Researcher: How does a small helical binder cover exposed hydrophobic side chains when charged and polar groups lie right beside them? That is the problem at this site on the phosphocarrier protein HPr from Arthrobacter.

The target sequence is: MYTRKATIAASVGLHARPAAVFVRAVNKTGLPITLAKAGLAPVDGRSLLEVMSADFACGCEVEIAVAAGSHDDSHVRRAIDQLAQLLLTDLTDPA

The starting minibinder is: STEEVREIMNQAPREAVEHGATNEQFIKVGAKLVRFVLEETDSEELRRRLRDFIKARRDRSTDPEFKAKAKALIERLQ

Predicted starting complex, target first:
């Protein structure tokens, strides 16, 4: 299973606006993306409610994965790589 | 911007209804939304919508601790 770790770069963390930007990107993938902090249960990356509730602070390392299911491997890899790169940005204004 | 605030205000409340957010999740996310609305816009429409959203959940609840926390959030939006 392909997964990737990324560190939250947004100075305010994944609250309101950064969370909305990320969740929109997740939903565009069409995949059941999950986010997990070490030692904690994964949250649904498609859910703004769950992402905001998880308190992903700046500097927090998260693991990006896809929930179990039958998915195309190359699509999964591209999506996870894109989302990891997005988390390395400020998440306030995509170029 | 007011439009970005409106978009977030549409998505998070809809999910809370559809996914059956717990009282704890609701208060945590509600507090973040209250702060965001107050910091990013002067729109009375958006303040009213958030107030009404929190009131609806408060009025359905029988949990006095949740109702008190919800009341505090509503008061911040006055």
């Amino acid at each position: 299973m392909y997964t990737r770790k990324a560190t939250i770069a947004a100075s305010v963390g994944l609250h309101a606006r950064p969370a909305a930007v990320f969740v929109r990107a997740v939903n565009k993938t069409g995949l059941p993306i999950t986010l997990a902090k070490a030692g904690l249960a994964p949250v649904d990356g498609r859910s703004l409610l769950e992402v905001m509730s998880a308190d992903f602070a700046c500097g927090c390392e998260v693991e990006i994965a896809v929930a179990a299911g039958s998915h195309d491997d190359s699509h999964v890899r591209r999506a996870i790589d894109q989302l990891a790169q997005l988390l390395l940005t400020d998440l306030t204004d995509p170029a | 911007s007011t439009e970005e605030v409106r978009e977030i205000m549409n998505q998070a409340p809809r999910e809370a209804v559809e996914h059956g957010a717990t009282n704890e999740q609701f208060i945590k996310v509600g507090a973040k939304l209250v702060r965001f609305v107050l910091e990013e816009t002067d729109s009375e429409e958006l303040r009213r919508r958030l107030r009404d959203f929190i009131k609806a959940r408060r009025d359905r609840s029988t949990d006095p601790e949740f109702k008190a926390k919800a009341k505090a959030l509503i008061e911040r939006l006055q």

Modeller: All structures and binding effects here are computed, not measured. Each mutant is compared with the parent, meaning the best design so far. The starting design has no reliably predicted position on HPr.

Researcher: What does E4N do in the binder's first helix?

Modeller: Predicted binding is weaker. The substitution removes a negative charge and shortens the side chain, but neither version docks convincingly, so no contact explains the loss.

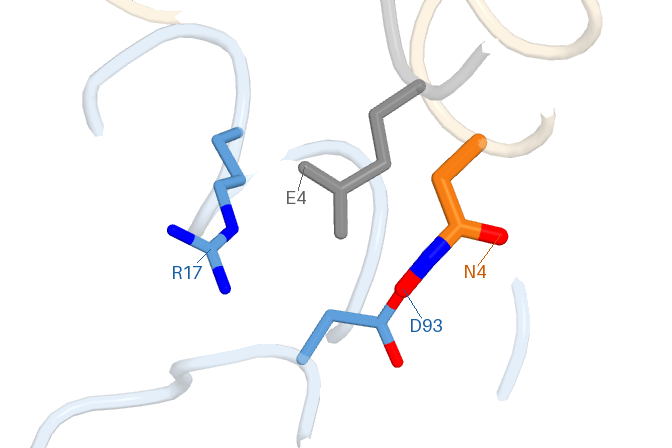
E4N is shown with the old side chain in gray, the new one in orange, and target Arg17 and Asp93 in blue. Each close-up shows one of several predicted models, with close polar atoms joined by dashes; some don't hold up in repeat predictions, and the text doesn't count them.

Researcher: And I8K+Q11V+A12W, along the same helix?

Modeller: This mutant is a poorer predicted binder. It exchanges a hydrophobic group for a charge, an amide for a branched hydrocarbon, and a methyl for a bulky ring. Its placement remains uncertain, and the three effects cannot be separated.

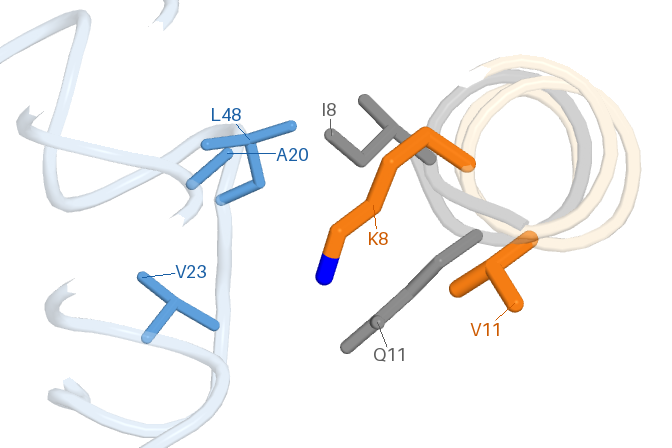
I8K and Q11V appear with target Ala20, Val23 and Leu48, with the old binder superimposed on the new pose.

Researcher: What about E15L alone?

Modeller: It is expected to reduce affinity. Leucine suits a helix but lacks glutamate's charge and hydrogen bonding. That suggests the carboxylate is useful at this first-helix position, though no partner can be assigned without a dependable complex.

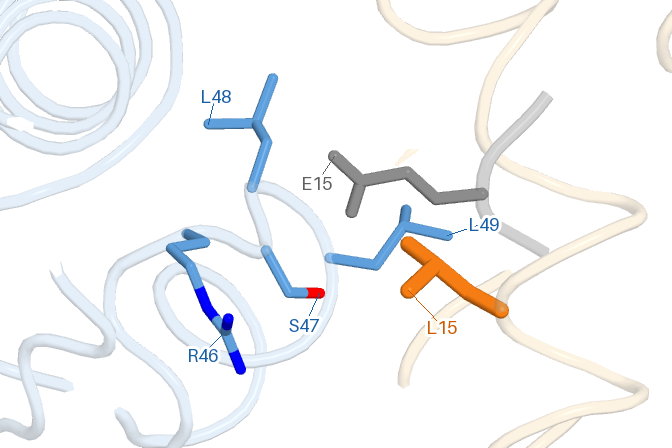
E15L is shown with target Arg46, Ser47, Leu48 and Leu49.

Researcher: How does E4K+A21E+V29F fare?

Modeller: The predicted effect is negative. It reverses a charge in the first helix, adds an acid to the following loop and puts an aromatic ring on the second helix. The binding geometry stays unresolved, as does the cause.

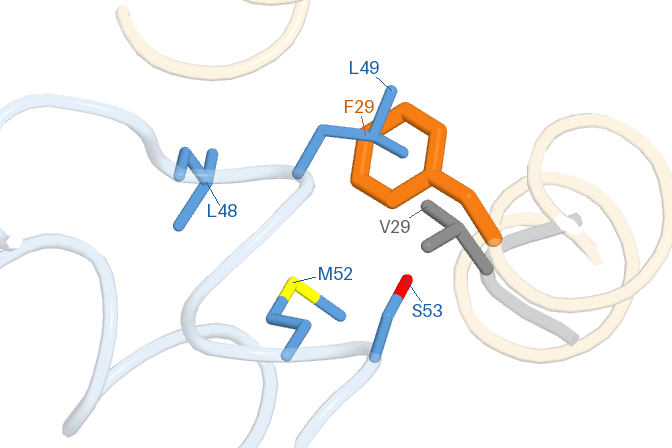
V29F appears with target Leu48, Leu49, Met52 and Ser53.

Researcher: What happens with E15R+K28L+K32G?

Modeller: Predicted binding is reduced. Binder position 15 turns positive while the second helix loses two lysines. Glycine might also loosen that helix, but there are no trustworthy contacts to support an explanation.

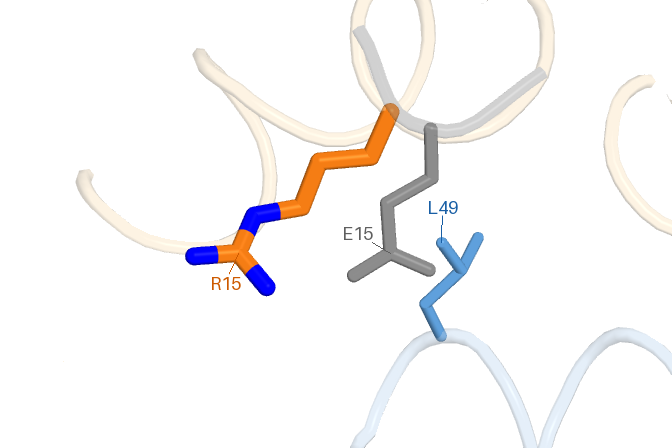
E15R is shown with target Leu49, with the old binder overlaid on the new pose.

Researcher: And E4A+E7D+E40Q?

Modeller: Predicted binding is weaker. Across the first two helices, two acids become neutral and another is shortened. This mutant also lacks a credible docking arrangement, leaving the reason open.

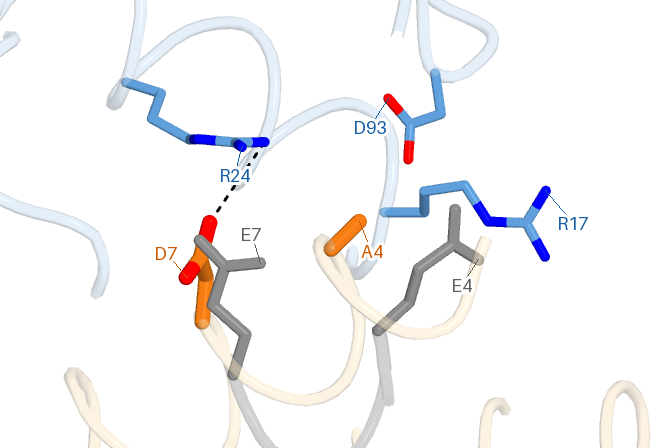
E4A and E7D appear with target Arg17, Arg24 and Asp93.

Researcher: What does E7D+I8A+E15F give?

Modeller: A poorer predicted binder, so the starting design remains the parent. Two first-helix side chains shrink, and binder Glu15 gives way to a nonpolar ring. The placement is too uncertain to blame any one substitution.

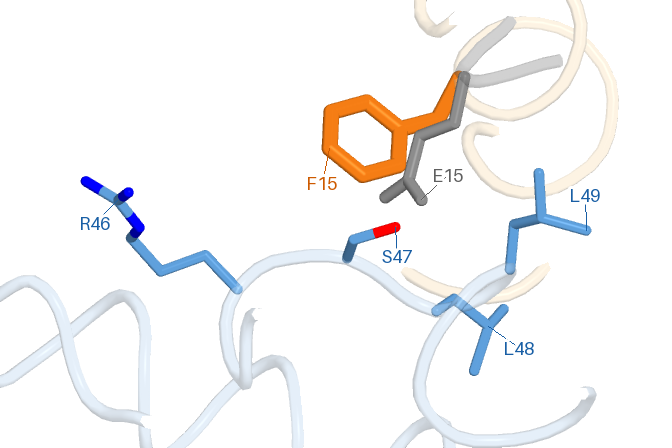
E15F is shown with target Arg46, Ser47, Leu48 and Leu49.

Researcher: What about P13M, also in the first helix?

Modeller: Predicted binding is far stronger, and this mutant becomes the parent. The binder now takes a defined position on HPr, yet its Met13 makes no consistent contact with the target. The likely explanation lies in the fold. Proline lacks the backbone amide hydrogen that a helix uses for hydrogen bonding, and it often causes a kink. Methionine may let the helix form regularly and present its other side chains to HPr.

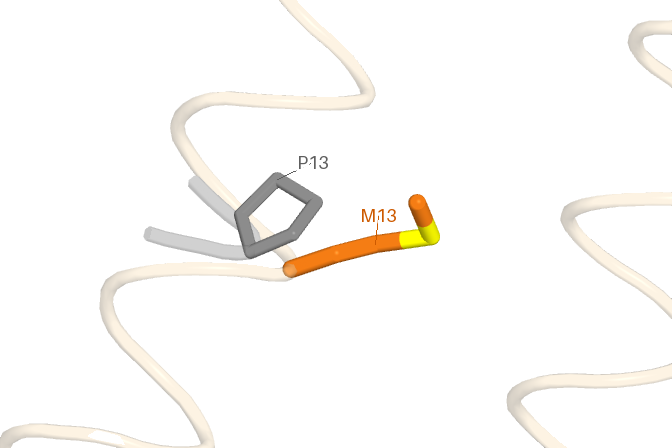
P13M is shown with no target residue near enough to be drawn.

Researcher: On that parent, what does Q25H do?

Modeller: It is expected to reduce affinity. Binder Gln25, in the second helix, rests against target Ser53, and histidine does too. The flexible amide may fit better than a ring, but the contacts do not explain the difference.

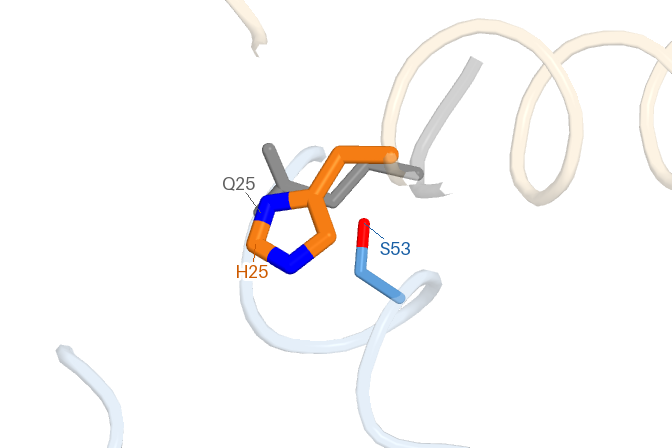
Q25H appears with target Ser53.

Researcher: How about E4D+I8R+L33A?

Modeller: Predicted binding is much weaker, and the defined docking is lost. In the parent, Glu4 forms a salt bridge with target Arg17, Ile8 lies against target Ala20, and Leu33 in the second helix meets target Met52. Arginine brings charge to a nonpolar contact, while alanine removes most of a hydrophobic side chain. Either could be costly, and the shorter acid may contribute.

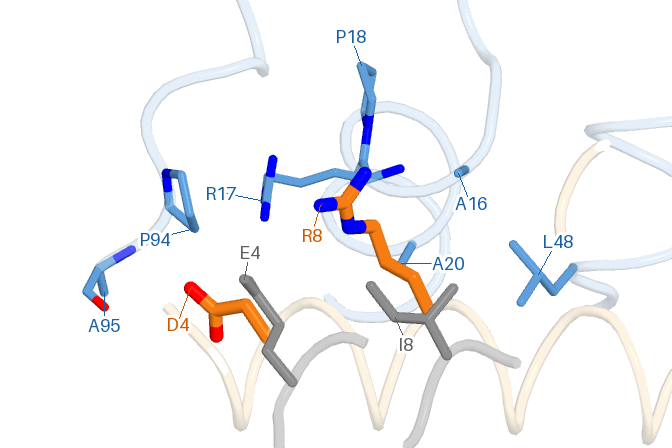
I8R and E4D are overlaid on the parent's pose, with target residues including Ala16, Arg17, Ala20 and Leu48.

Researcher: And I8W+A21K+L33N?

Modeller: The predicted effect is strongly negative, again with no reliable placement. The parent's Ile8, Ala21 and Leu33 touch target Ala20, Leu49 and Met52, respectively. Tryptophan may be too large for the first contact, while lysine and asparagine are polar partners for the other two hydrophobic surfaces. Their individual shares are unknown.

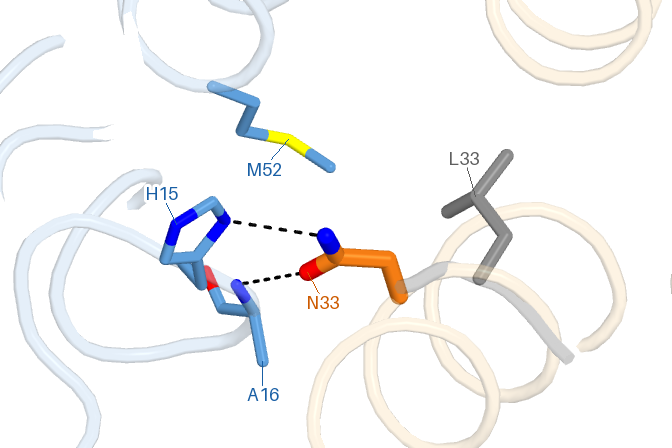
L33N is shown with target His15, Ala16 and Met52.

Researcher: What comes of E4D+A21E+Q25L?

Modeller: Predicted binding is reduced. Binder Asp4 keeps the salt bridge to target Arg17, but Glu21 in the loop gives up alanine's contact with target Leu49, and Leu25 only grazes target Ser53. Binder Val29 also loses its packing against target Met52 and Ser53. A new hydrogen bond from binder Lys28 to the backbone of target Ser53 apparently cannot compensate for the looser fit.

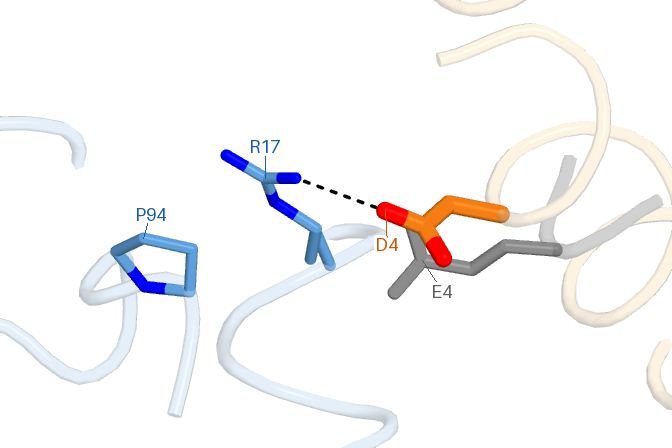
E4D appears with target Arg17 and Pro94.

Researcher: What about V29A+K32R+E40Q, all in the second helix?

Modeller: Predicted binding is essentially unchanged, so the parent stays. Binder Ala29 only brushes target Leu49, Met52 and Ser53, where valine packs more fully. Binder Arg32 retains lysine's contacts with target His15, Met52 and Asp55 and adds a hydrogen bond to that histidine. At binder position 40, a hydrogen bond replaces the salt bridge to target Arg17, and binder Lys28 gains contact with target Ser53. Gains and losses may cancel, or each may matter little.

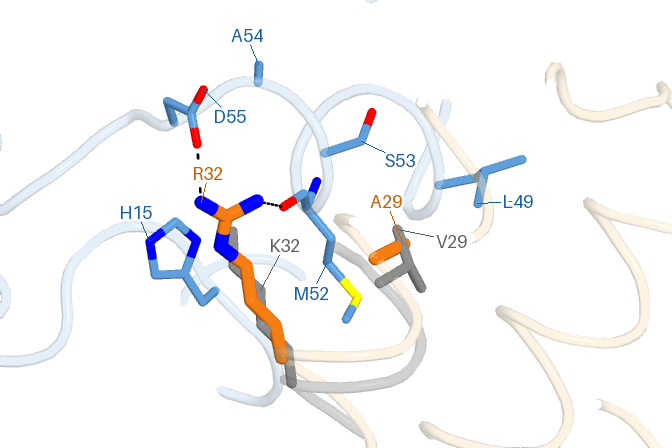
K32R and V29A are shown with target His15, Leu49, Met52, Ser53, Ala54 and Asp55.

Researcher: How does I8F+K28M+F36V compare?

Modeller: It is a far poorer predicted binder and cannot be placed with confidence. Methionine cannot reproduce the salt bridge from binder Lys28 to target Asp55. Valine has less reach than binder Phe36, which lies against target Ala16 and Arg17, and a ring replacing binder Ile8 may crowd target Ala20. Any of these could contribute.

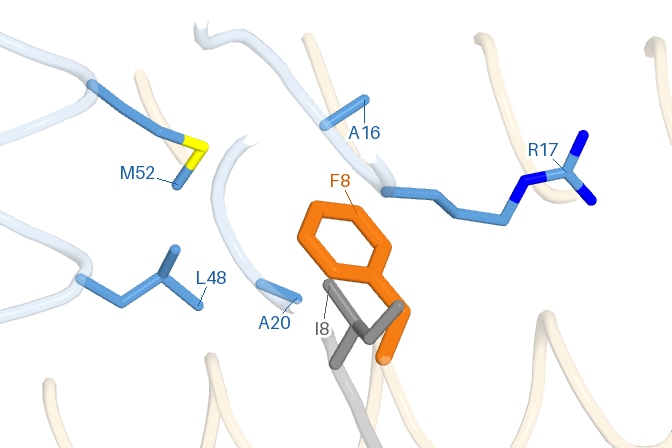
I8F appears with target Ala16, Arg17, Ala20, Leu48 and Met52.

Researcher: What does H19E+F36M do?

Modeller: It is expected to enhance affinity, and both substitutions are carried forward. In the first helix, binder His19 hardly reaches target Ser47 and Leu49, whereas glutamate hydrogen-bonds to the serine and packs against the leucine, despite the nearby negative charge of target Glu50. In the second helix, binder Met36 keeps contact with target Ala16 but not Arg17.

Elsewhere, binder Glu15 loses its packing with target Leu49, Val29 its contact with target Ser53, and Lys32 its salt bridge to target Asp55. The new hydrogen bond may help outweigh these losses, but neither substitution is assessed alone.

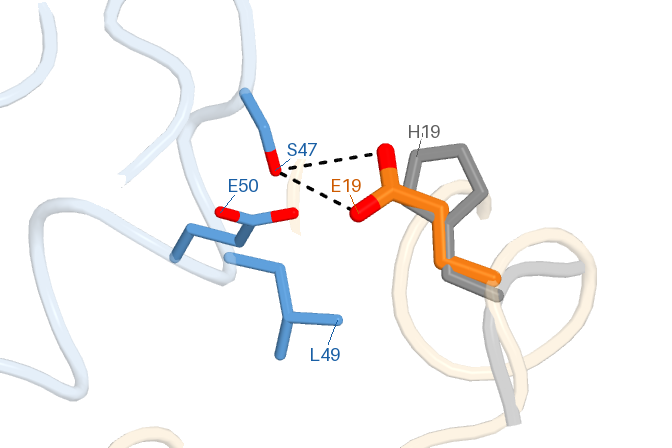
H19E is shown with target Ser47, Leu49 and Glu50.

Researcher: And V5E+E7W+K32Q?

Modeller: Predicted binding is improved, making this the new parent. Binder Val5 scarcely meets target Arg17, but Glu5 forms a salt bridge with it, while binder Glu4 switches from that arginine to target Arg24. Binder Trp7 also lies against Arg24, whereas the old glutamate has no lasting target contact. Acids and aromatic rings both suit arginine's flat, positive end.

Binder Gln32 preserves lysine's packing against target His15 and Met52 and its hydrogen bond to the Met52 backbone, and adds one to the backbone of target Ala16. An amide can both donate and accept hydrogen bonds, which may favor this bridging. The credit belongs to the three substitutions together.

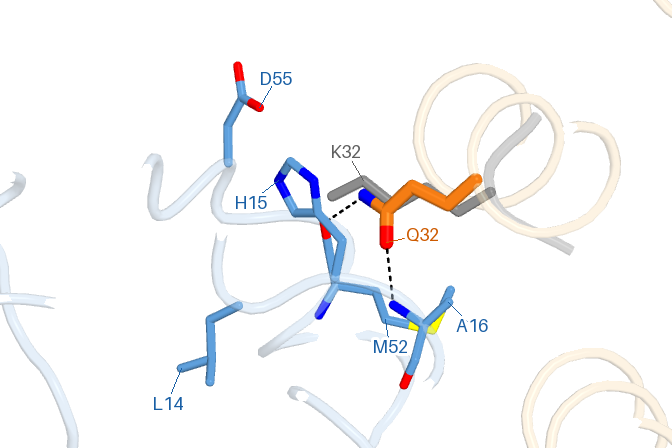
K32Q appears with target Leu14, His15, Ala16, Met52 and Asp55.

Researcher: What happens with E5D+E15F+Q32I?

Modeller: Predicted binding is greatly reduced, so the parent is kept. Binder Asp5 still pairs with target Arg17. However, the parent's Glu15 hydrogen-bonds to target Ser47 and the backbone of Leu48 and Leu49, while phenylalanine merely rests against Ser47 and Leu48. Likewise, binder Ile32 touches target His15, Ala16 and Met52 without glutamine's hydrogen bonds. Binder Trp7 gains contact with target Ala20, and binder Gln11 loses target Leu48. A plausible cause is that nonpolar side chains now cover polar groups without replacing their hydrogen-bond partners.

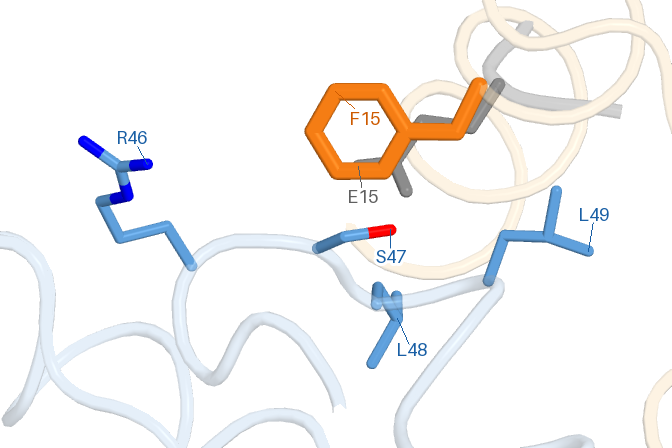
E15F is drawn with target Arg46, Ser47, Leu48 and Leu49.

Researcher: Which design comes out best overall?

Modeller: The one carrying V5E+E7W+P13M+H19E+K32Q+F36M. It is a far better predicted binder than the starting design, with a confidently modelled interface.

Its sequence is: STEEERWIMNQAMREAVEEGATNEQFIKVGAQLVRMVLEETDSEELRRRLRDFIKARRDRSTDPEFKAKAKALIERLQ

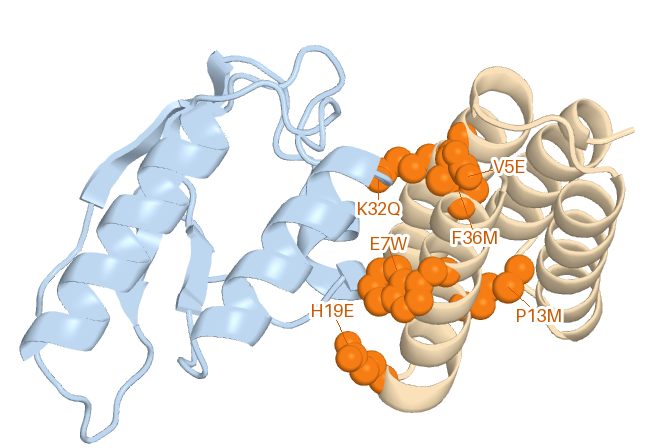
The whole final complex shows the target in pale blue, the binder in pale orange, and side chains that differ from the start as orange spheres.

Researcher: So what does this target want from a binder?

Modeller: The predictions favor two helices that combine nonpolar packing with well-placed polar groups. On the nonpolar side, binder Ile8 meets target Ala16, Arg17 and Ala20, and Met36 joins it at Ala16. Binder Ala21 touches target Leu49, while binder Val29 and Leu33 cover target Met52. Small to medium hydrophobic side chains appear to suit these positions. Further packing comes from binder Gln11 on target Leu48, and binder Gln25 and Lys28 on target Ser53.

For the polar groups, they favor hydrogen-bond acceptors at binder positions 15 and 19, facing target Ser47 and the adjacent backbone, and a hydrogen-bonding side chain such as glutamine at binder position 32. Binder Glu5 and Glu40 pair with target Arg17, while binder Glu4 and Trp7 engage target Arg24.

The clearest thing to avoid is proline at binder position 13, even though that position makes no steady contact. The predictions also disfavor replacing binder Glu15 with a nonpolar or positive residue, or Gln25 with histidine. More tentatively, since the evidence comes only from combined substitutions, they argue against charge or aromatic bulk at binder position 8, charge at 21, and a small or polar side chain at 33.